# Design review: a three-helix minibinder on a Peptidase A2 domain

The target is a Peptidase A2 domain-containing protein from Bacillota, and the sequence below may be one domain of it. Family A2 peptidases are retropepsin-like aspartic proteases. The binder is a 63-residue helical minibinder. Everything said here about structure or binding is the output of a model, and none of it has been measured.

Target sequence: MVKLKLKYGLPFCSIKLTYQEKVIALDNVLIDTGSGGTVLKMDKVEEIGITIEPNDTIETISGVGGSEFVYKKKVDLINLGDLSKENFKVEIWVMDYGFDINGIVGMDLLKAVGVVIDLKKMVVGEA

Starting binder sequence: QPPTSKDLMLIGKKAFKEVEKRGGNEEDFVKEVEKELEKKGFLKYFFELLPLFLNFWRQVKSQ

Folding the sequences together gives this model.
Amino acid sequence: MVKLKLKYGLPFCSIKLTYQEKVIALDNVLIDTGSGGTVLKMDKVEEIGITIEPNDTIETISGVGGSEFVYKKKVDLINLGDLSKENFKVEIWVMDYGFDINGIVGMDLLKAVGVVIDLKKMVVGEA
Amino acid sequence: QPPTSKDLMLIGKKAFKEVEKRGGNEEDFVKEVEKELEKKGFLKYFFELLPLFLNFWRQVKSQ
């Protein structure tokens, strides 16, 4: 199980990433069932060597204030508490919002690991 | 001293939006990237970074 914290009325948690044997824990990650994709902050993932490369997929995403650009990277492991997914593709975004957010876990990861979000107990766990 | 992935993505975004605003092509984008790299003190990395920016343009334009 992983603990949720309310910030601005929204559920935040921590996740863990493994890339080429390097590990980072990211806090201030939003759980967002309204997002199809899982998006991580570019400066944070660069700390474990995730950087843009000439062959990486680039996509345009639409947002408030116009188009934004992401690149995709396959991480070796992504953990949501004890739940995990191997070889998982995430979107990498600059994510400069003026408040402390390091990522958004979307429906792609939530479905892949199979979660229950318990808003009374403020946890995410196995279904 | 080298540009970060954040520097590169912001340069690509700015160059793309400037070129799209005036209806420019891939060659115009490359010139704009060079200009942005120079503004940020990264001009010496231009040739090393060119494949990355060409990929950026081509993938974004194909969407």

The target's site has three parts. A helix supplies Met42, Asp43 and Glu46. Two strands supply Ile58 to Thr60 and Ser67 to Tyr71, with Phe69 near the middle of the contacts. Loops supply Thr51 to Thr57, Gly65 and Gly66, and Val94 and Asp96. The surface is therefore greasy in places, acidic in others, and lined with exposed backbone that can take hydrogen bonds.

The binder meets it with helix 1 (Ser5 to Lys17), helix 3 (Leu52 to Val60) and Gln63 in the tail loop. Each candidate below changes one or two binder residues in the reference, meaning the best design so far. The starting design is the first reference.

## 1. Candidate S5F

The substitution is at the binder's Ser5, near the start of helix 1. Serine rests against the target's Met42, its backbone hydrogen-bonds to Glu46, and its side chain hydrogen-bonds to the backbone of Ile52.

In the S5F variant, predicted recognition of the target is far poorer than in the reference, which stays unchanged. The model gives no reliable placement for Phe5, so there are no new contacts to compare. The likely reason is that phenylalanine is much larger than serine and has no polar group to replace the side-chain hydrogen bond.

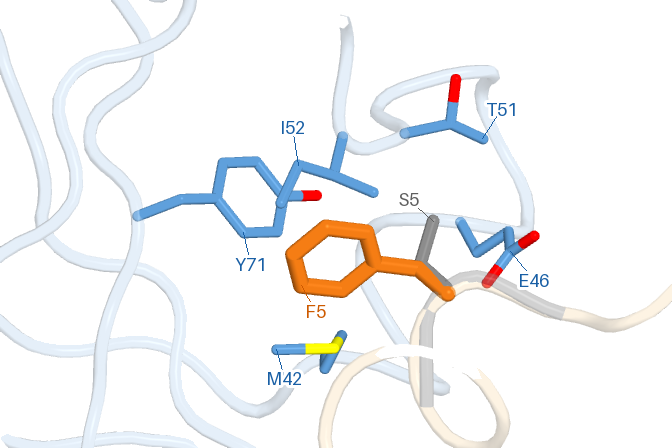
S5F laid onto the earlier design's pose, with the old side chain gray, the new one orange and the target's Met42, Glu46, Thr51, Ile52 and Tyr71 blue. Dashes in these pictures mark polar contacts in a single prediction; only those that persist from model to model count as bonds in the text.

## 2. Candidate L52A

Leu52 of the binder sits in helix 3, against the target's Ile52 and Pro54. The substitution trims it to alanine.

If the binder undergoes L52A, its complex with the target is expected to form about as readily, and the reference is kept. Ala52 still touches the target's Pro54 but no longer reaches Ile52. The leucine's extra bulk probably contributes little here.

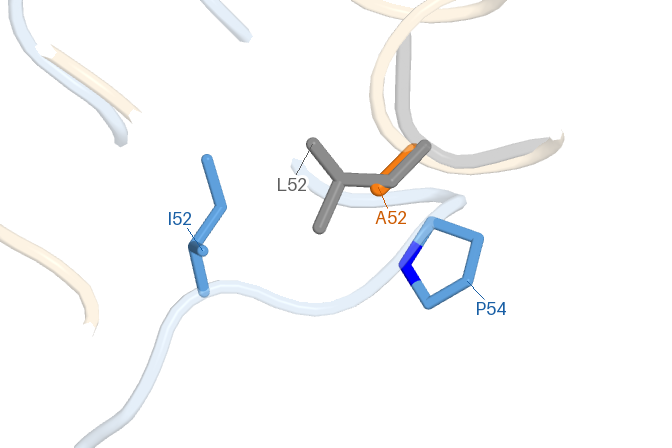
L52A beside the target's Ile52 and Pro54.

## 3. Candidate N55K with Q63E

Two substitutions arrive together. The binder's Asn55, in helix 3, lies against the target's Pro54 and hydrogen-bonds to the backbone of Pro54 and Asp56. Gln63, in the tail loop, hydrogen-bonds to the backbone of Ile58 and Thr60 and to the Thr60 side chain, and rests against Glu59.

When you put N55K and Q63E into the binder, computed affinity for the target falls sharply. The reference stands. Neither new residue has a dependable modelled position. Glu63 would bring negative charge towards the target's Glu59, a plausible source of trouble, but the pair cannot be separated.

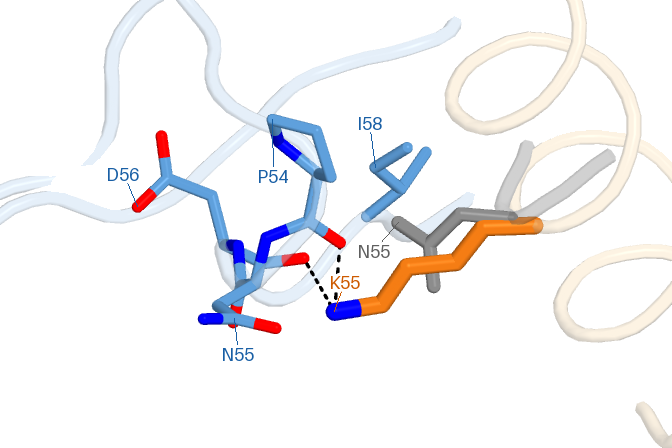
N55K beside the target's Pro54, Asn55, Asp56 and Ile58.

## 4. Candidate L8Y with F56M

In helix 1, the binder's Leu8 only grazes the target's Ile52. In helix 3, Phe56 lies against the target's Ile58 and Phe69. The substitutions are L8Y and F56M.

In the L8Y and F56M variant, modelled recognition of the target is about equal to that of the reference, which is not replaced. Tyr8 now sits firmly against Ile52, and Met56 keeps both of the phenylalanine's contacts. Elsewhere, Ser5 gains a hydrogen bond to Glu46, while Met9 loses Ile52, Leu10 loses Val94 and Lys17 loses its bond to the Ser67 backbone. These gains and losses may roughly cancel.

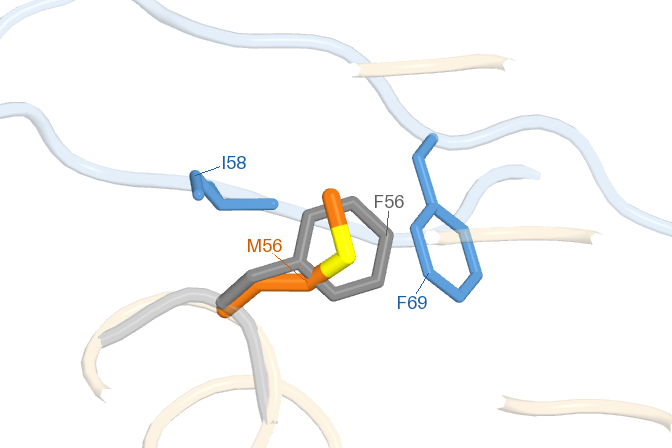
F56M beside the target's Ile58 and Phe69.

## 5. Candidate K6D

The binder's Lys6, in helix 1, forms salt bridges with the target's Asp43 and Asp96 and rests against Val94. The substitution reverses its charge.

If the binder undergoes K6D, its complex with the target is predicted to form far less readily, so the reference remains. No trustworthy position emerges for Asp6. The likely reason is charge repulsion: a third aspartate now faces two that the lysine had been neutralizing.

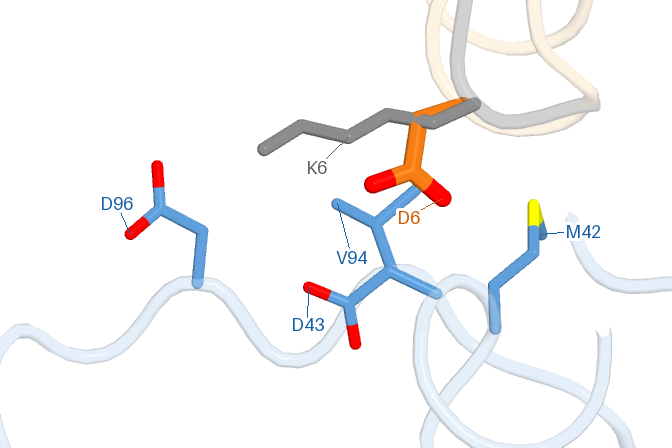
K6D beside the target's Met42, Asp43, Val94 and Asp96.

## 6. Candidate F56L with Q59R

Both substitutions fall in helix 3. The binder's Phe56 covers the target's Ile58 and Phe69. Gln59 hydrogen-bonds to the backbone of Asp56 and Ile58 and lies against Thr57.

When you put F56L and Q59R into the binder, expected affinity for the target falls, though less drastically than with K6D. The reference is retained. Neither residue is placed with confidence, so the contacts cannot explain the loss. Arginine is larger than glutamine and charged, which may suit this spot poorly, but the blame cannot be assigned.

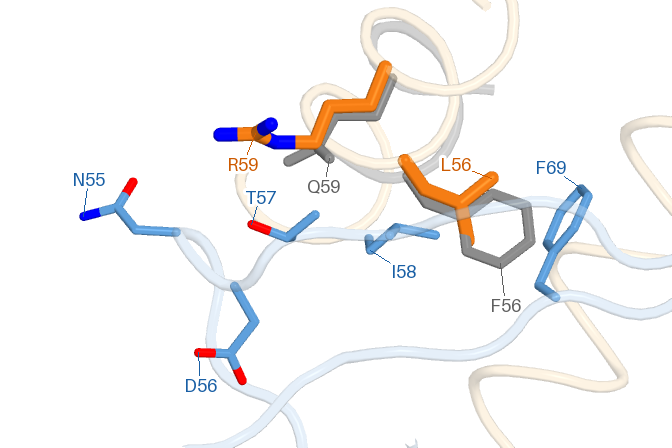
Q59R and F56L beside the target's Asn55, Asp56, Thr57, Ile58 and Phe69.

## 7. Candidate K6R with L10I

Lys6 returns to attention, with its salt bridges to the target's Asp43 and Asp96 and its contact with Val94. One helical turn on, the binder's Leu10 also rests against Val94. The substitutions are K6R and L10I.

In the K6R and L10I variant, predicted recognition of the target is improved over the reference, and this design becomes the new one. Arg6 keeps both salt bridges and the Val94 contact, and also lies along Asp43. Ile10 has no steady contact with the target. The larger arginine, still positively charged, is the more likely contributor, but the two changes are not yet separated.

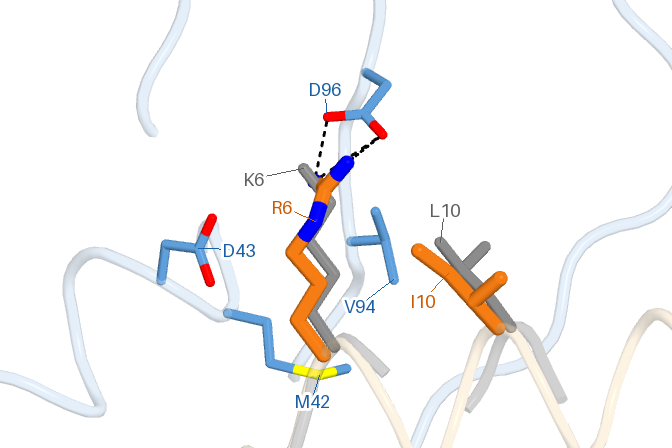
K6R and L10I beside the target's Met42, Asp43, Val94 and Asp96.

## 8. Candidate R6I with L52P

The new Arg6 is replaced by isoleucine, removing the partner of the target's Asp43 and Asp96. At the same time the binder's Leu52, which touches the target's Ile52 and Pro54, becomes proline.

If the binder undergoes R6I and L52P, its complex with the target is modelled to form far less readily. The reference holds its place. Neither side chain has a dependable position. Loss of the positive charge is a likely cause, but proline within a helix is also suspect, and the pair does not tell them apart.

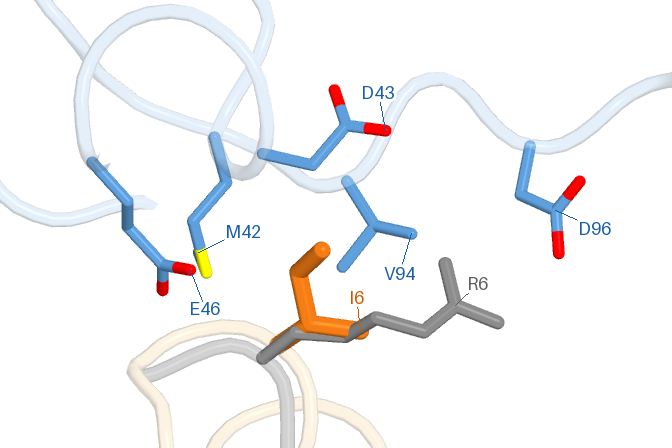
R6I beside the target's Met42, Asp43, Glu46, Val94 and Asp96.

## 9. Candidate L8Y with F16M

L8Y appears again, now with a different partner. The binder's Leu8 makes only slight contact with the target's Ile52, while Phe16, further along helix 1, sits against the target's Phe69.

When you put L8Y and F16M into the binder, predicted affinity for the target falls steeply, and the reference is unchanged. Tyr8 gains contact with both Ile52 and Ile58, but Met16 hardly meets Phe69, and Ser5 loses its contact with Ile52. The weakened contact with Phe69 may matter most, though the pairing leaves this open.

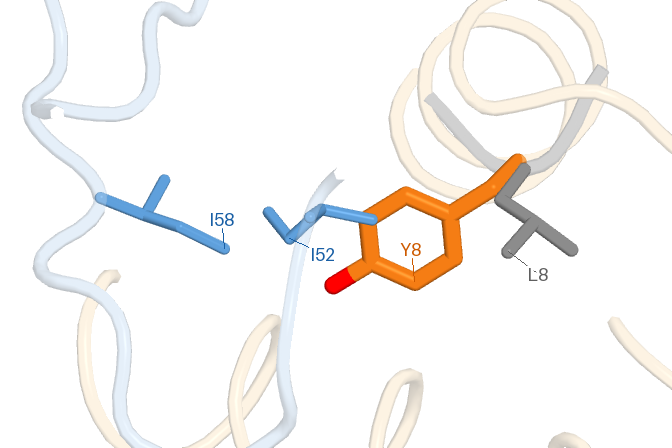
L8Y beside the target's Ile52 and Ile58.

## 10. Candidate I10L

This substitution restores leucine at binder position 10 while Arg6 stays. Ile10, in helix 1, has no steady contact with the target.

In the I10L variant, computed recognition of the target is improved over the reference, so this design takes over. Leu10 rests against the target's Val94 again, and Met9 gains contact with Tyr71, while Ser5 loses contact with Ile52. Leucine's different branching probably lets it meet Val94 where isoleucine does not. The reference now differs from the starting design only by K6R, so the arginine by itself is predicted to be a gain.

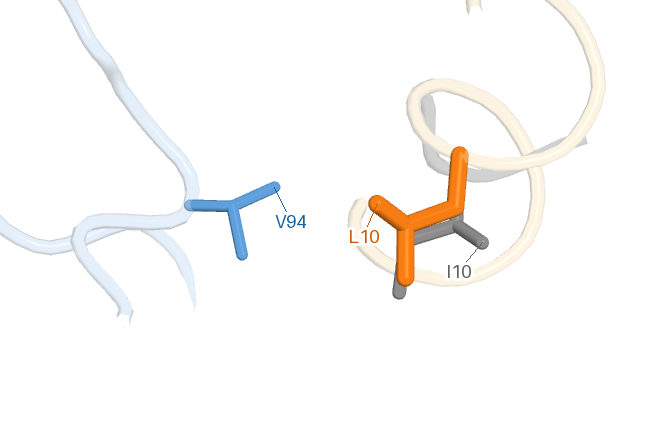
I10L beside the target's Val94.

## 11. Candidate L52Q with Q63E

The binder's Leu52 contacts the target's Ile52 and Pro54. Gln63 hydrogen-bonds to the backbone of Ile58 and Thr60 and to the Thr60 side chain, and touches Glu59. Here they become glutamine and glutamate.

If the binder undergoes L52Q and Q63E, its complex with the target is expected to form far less readily, and the reference is kept. Gln52 trades Ile52 for Glu53. Glu63 keeps its bonds to Thr60 but loses the one to the Ile58 backbone. Met9 also loses Ile52 and Tyr71. Placing a negative charge against the target's Glu59 is a reasonable suspect, but L52Q is not excluded.

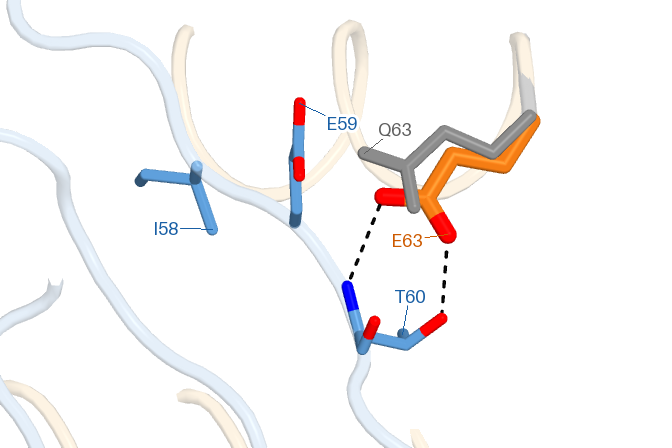
Q63E beside the target's Ile58, Glu59 and Thr60.

## 12. Candidate F47K with V60A

Both substitutions are in helix 3. The binder's Phe47 has no steady contact with the target. Val60, towards the other end, touches the target's Thr60 and Phe69.

When you put F47K and V60A into the binder, modelled affinity for the target rises, and this becomes the reference. Lys47 still makes no steady contact. Ala60 keeps Phe69 but gives up Thr60. Gln59 gains contact with Ile58, and Arg6 keeps its salt bridges while losing its packing against Asp43. These small shifts do not clearly explain the gain, and nothing here shows which substitution brings it.

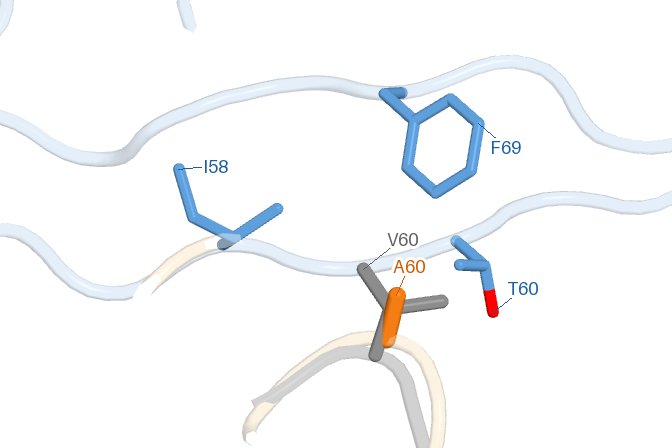
V60A beside the target's Ile58, Thr60 and Phe69.

## 13. Candidate M9Y

The binder's Met9, at the centre of helix 1's contact face, touches the target's Met42, Ile52, Phe69, Val70 and Tyr71. The substitution makes it tyrosine.

In the M9Y variant, predicted recognition of the target is poorer than in the reference, which remains in place. Tyr9 gains hydrogen bonds to Glu68 and the Phe69 backbone, plus contact with Val94, but loses Ile52, Val70 and Tyr71. Leu10 also loses Val94, and Lys17 its bond to the Ser67 backbone. The new polar contacts probably do not repay the lost hydrophobic ones.

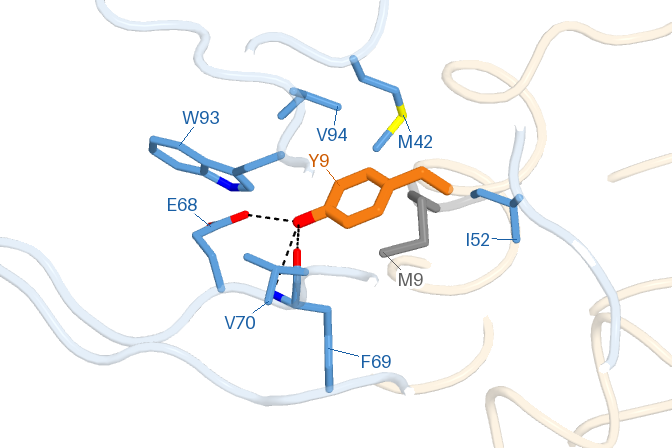
M9Y beside the target's Met42, Ile52, Glu68, Phe69, Val70, Trp93 and Val94.

## 14. Candidate N55Q

Asn55 of the binder is tested alone. It hydrogen-bonds to the backbone of the target's Pro54 and Asp56 and rests against Pro54. Glutamine keeps the amide but lengthens the side chain.

If the binder undergoes N55Q, its complex with the target is predicted to form less readily, and the reference stays. Gln55 bonds to the backbone of Asp56 and Ile58 instead, leaving Pro54. The neighbouring Gln59 loses its bond to Asp56 and its contact with Thr57. The longer side chain probably intrudes on ground that Gln59 already uses.

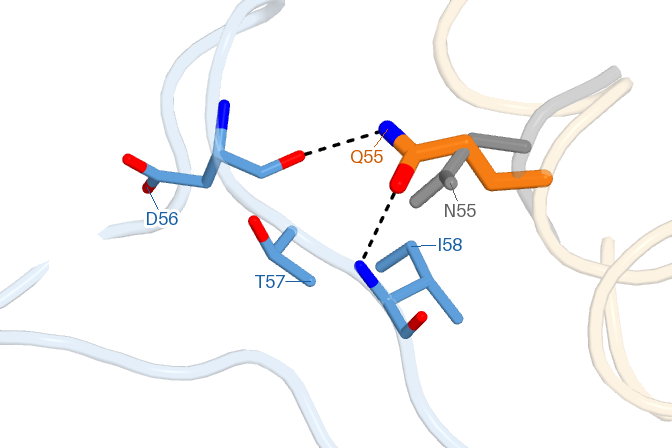
N55Q, with the old binder laid onto the new pose, beside the target's Asp56, Thr57 and Ile58.

## 15. Candidate S5N with F56Y

Ser5, with its contact to the target's Met42 and its bonds to Glu46 and the Ile52 backbone, becomes asparagine. Phe56, against the target's Ile58 and Phe69, becomes tyrosine.

When you put S5N and F56Y into the binder, computed affinity for the target falls heavily, so the reference is not replaced. Asn5 keeps the bond to the Ile52 backbone and touches Met42, Glu46 and Thr51, but the backbone bond to Glu46 is gone. Tyr56 retains both old contacts, while Leu8 loses Ile52. Asparagine's greater size may disturb the close fit at position 5, although F56Y could share the blame.

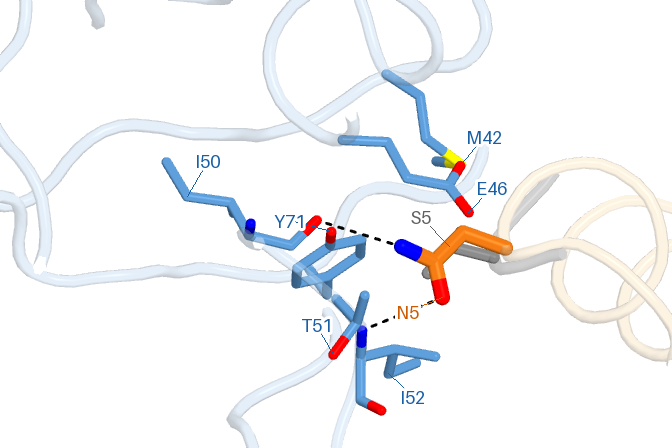
S5N beside the target's Met42, Glu46, Ile50, Thr51, Ile52 and Tyr71.

## 16. Candidate L52Y with Q59M

In helix 3, the binder's Leu52 touches the target's Ile52 and Pro54. Gln59 hydrogen-bonds to the backbone of Asp56 and Ile58 and lies against Thr57 and Ile58. The substitutions are L52Y and Q59M.

In the L52Y and Q59M variant, expected recognition of the target is poorer than in the reference, which carries on. Tyr52 keeps Ile52 but loses Pro54. Met59 touches Asp56, Thr57 and Ile58 yet makes no hydrogen bonds. Methionine cannot replace the amide's bonds to the backbone, a likely cause, though L52Y may contribute.

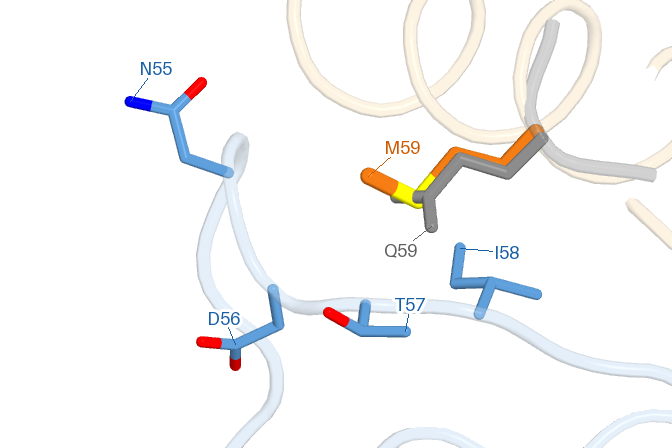
Q59M beside the target's Asn55, Asp56, Thr57 and Ile58.

## 17. Candidate K17Y

Lys17, at the far end of the binder's helix 1 contacts, hydrogen-bonds to the backbone of the target's Ser67. The substitution puts tyrosine there.

If the binder undergoes K17Y, its complex with the target is modelled to form about as readily, and the reference is retained. Tyr17 loses the bond to Ser67 and rests against Phe69 instead. One polar contact seems to be exchanged for an aromatic one of similar worth.

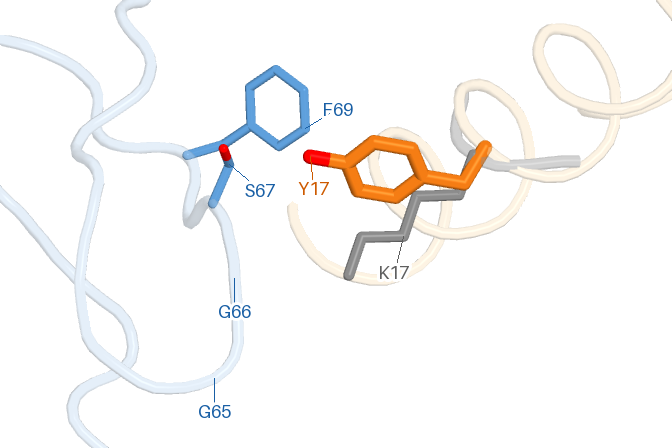
K17Y beside the target's Gly65, Gly66, Ser67 and Phe69.

## 18. Candidate F16H with Q63N

The binder's Phe16 sits against the target's Phe69. Gln63 bonds to the backbone of Ile58 and Thr60 and to the Thr60 side chain, and lies against Glu59 and Thr60. They become histidine and asparagine.

When you put F16H and Q63N into the binder, predicted affinity for the target falls greatly. The reference stands. His16 still touches Phe69, but Asn63 has no steady target contact, and the contacts of Leu8 with Ile52, Met9 with Tyr71 and Lys17 with Ser67 also disappear. The shorter asparagine probably cannot reach the strand, but the share due to F16H is unknown.

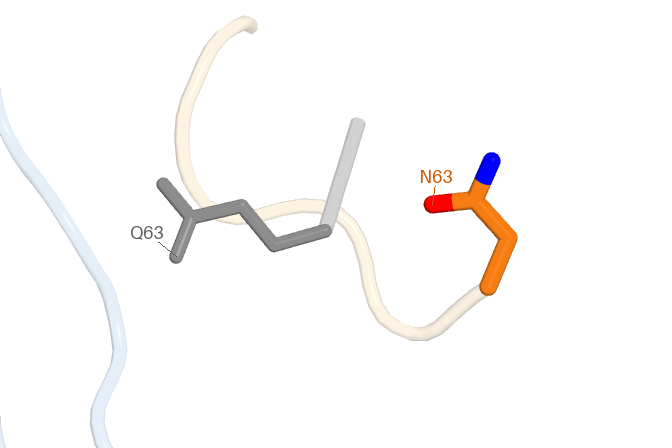
Q63N, with the old binder laid onto the new pose and no target residue close enough to be drawn.

## 19. Candidate S5K with Q59F

Ser5 contacts the target's Met42 and bonds to Glu46 and the Ile52 backbone. Gln59 bonds to the backbone of Asp56 and Ile58 and touches Thr57 and Ile58. The substitutions are S5K and Q59F.

In the S5K and Q59F variant, computed recognition of the target is far poorer than in the reference, which is unchanged. Neither residue has a reliable modelled position. Phenylalanine cannot make the glutamine's hydrogen bonds, and that may be part of the cause, but S5K is equally open to suspicion.

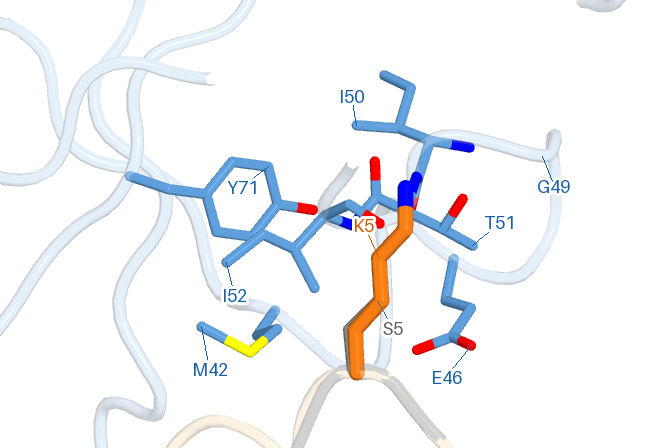
S5K laid onto the earlier design's pose, beside the target's Met42, Glu46, Gly49, Ile50, Thr51, Ile52 and Tyr71.

## The final design

The overall best is the design that brought in F47K and V60A. It carries K6R, F47K and V60A relative to the start, and is predicted to bind far better than the starting design.

Final binder sequence: QPPTSRDLMLIGKKAFKEVEKRGGNEEDFVKEVEKELEKKGFLKYFKELLPLFLNFWRQAKSQ

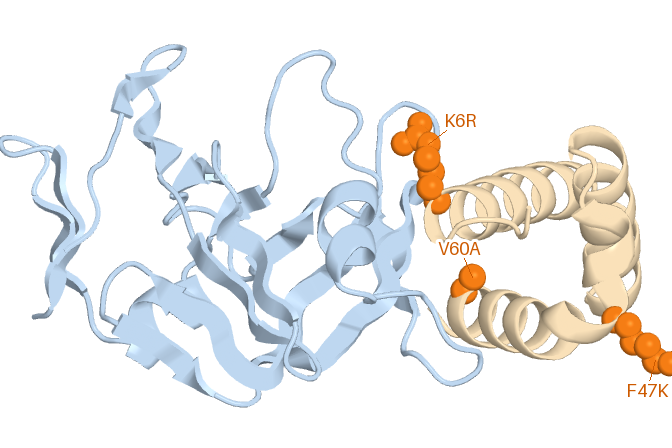
The whole final complex, with the target pale blue, the binder pale orange and the side chains that differ from the start as orange spheres.

## What this target wants from a binder

The predictions favor a positive charge at binder position 6, facing the target's Asp43 and Asp96. Arginine does better than lysine, aspartate is strongly disfavored, and isoleucine fails in a pair. Next to it, position 10 favors leucine over isoleucine, for contact with Val94.

Position 5 favors small, polar serine. Phenylalanine alone is heavily penalized, and asparagine and lysine fail in pairs. Position 9 favors flexible, greasy methionine over tyrosine, because it touches several hydrophobic target residues at once. Phenylalanine at 16 is best kept against Phe69, though methionine and histidine were tried only alongside other changes.

In helix 3 and the tail, amide side chains serve the exposed backbone from Pro54 to Thr60. Asparagine at 55 is favored over the longer glutamine. Glutamine is the safest choice at 59 and 63, since every replacement there comes with a predicted loss, but always beside a second substitution. Glutamate at 63, near the target's Glu59, deserves particular caution.

Some positions are more forgiving. Position 17 accepts lysine or tyrosine, and position 52 accepts alanine, although proline, glutamine and tyrosine there all appear in losing pairs. Methionine at 56 is tolerated together with L8Y, while leucine and tyrosine at 56 appear only in pairs that lose. Lysine at 47 and alanine at 60 are favored as a pair, with their separate shares unresolved.

Overall, the predictions favor keeping the positive charge by the aspartates, the hydrophobic contacts around Phe69 and the amides along the backbone. They warn against added negative charge, and against bulk where a small residue already fits.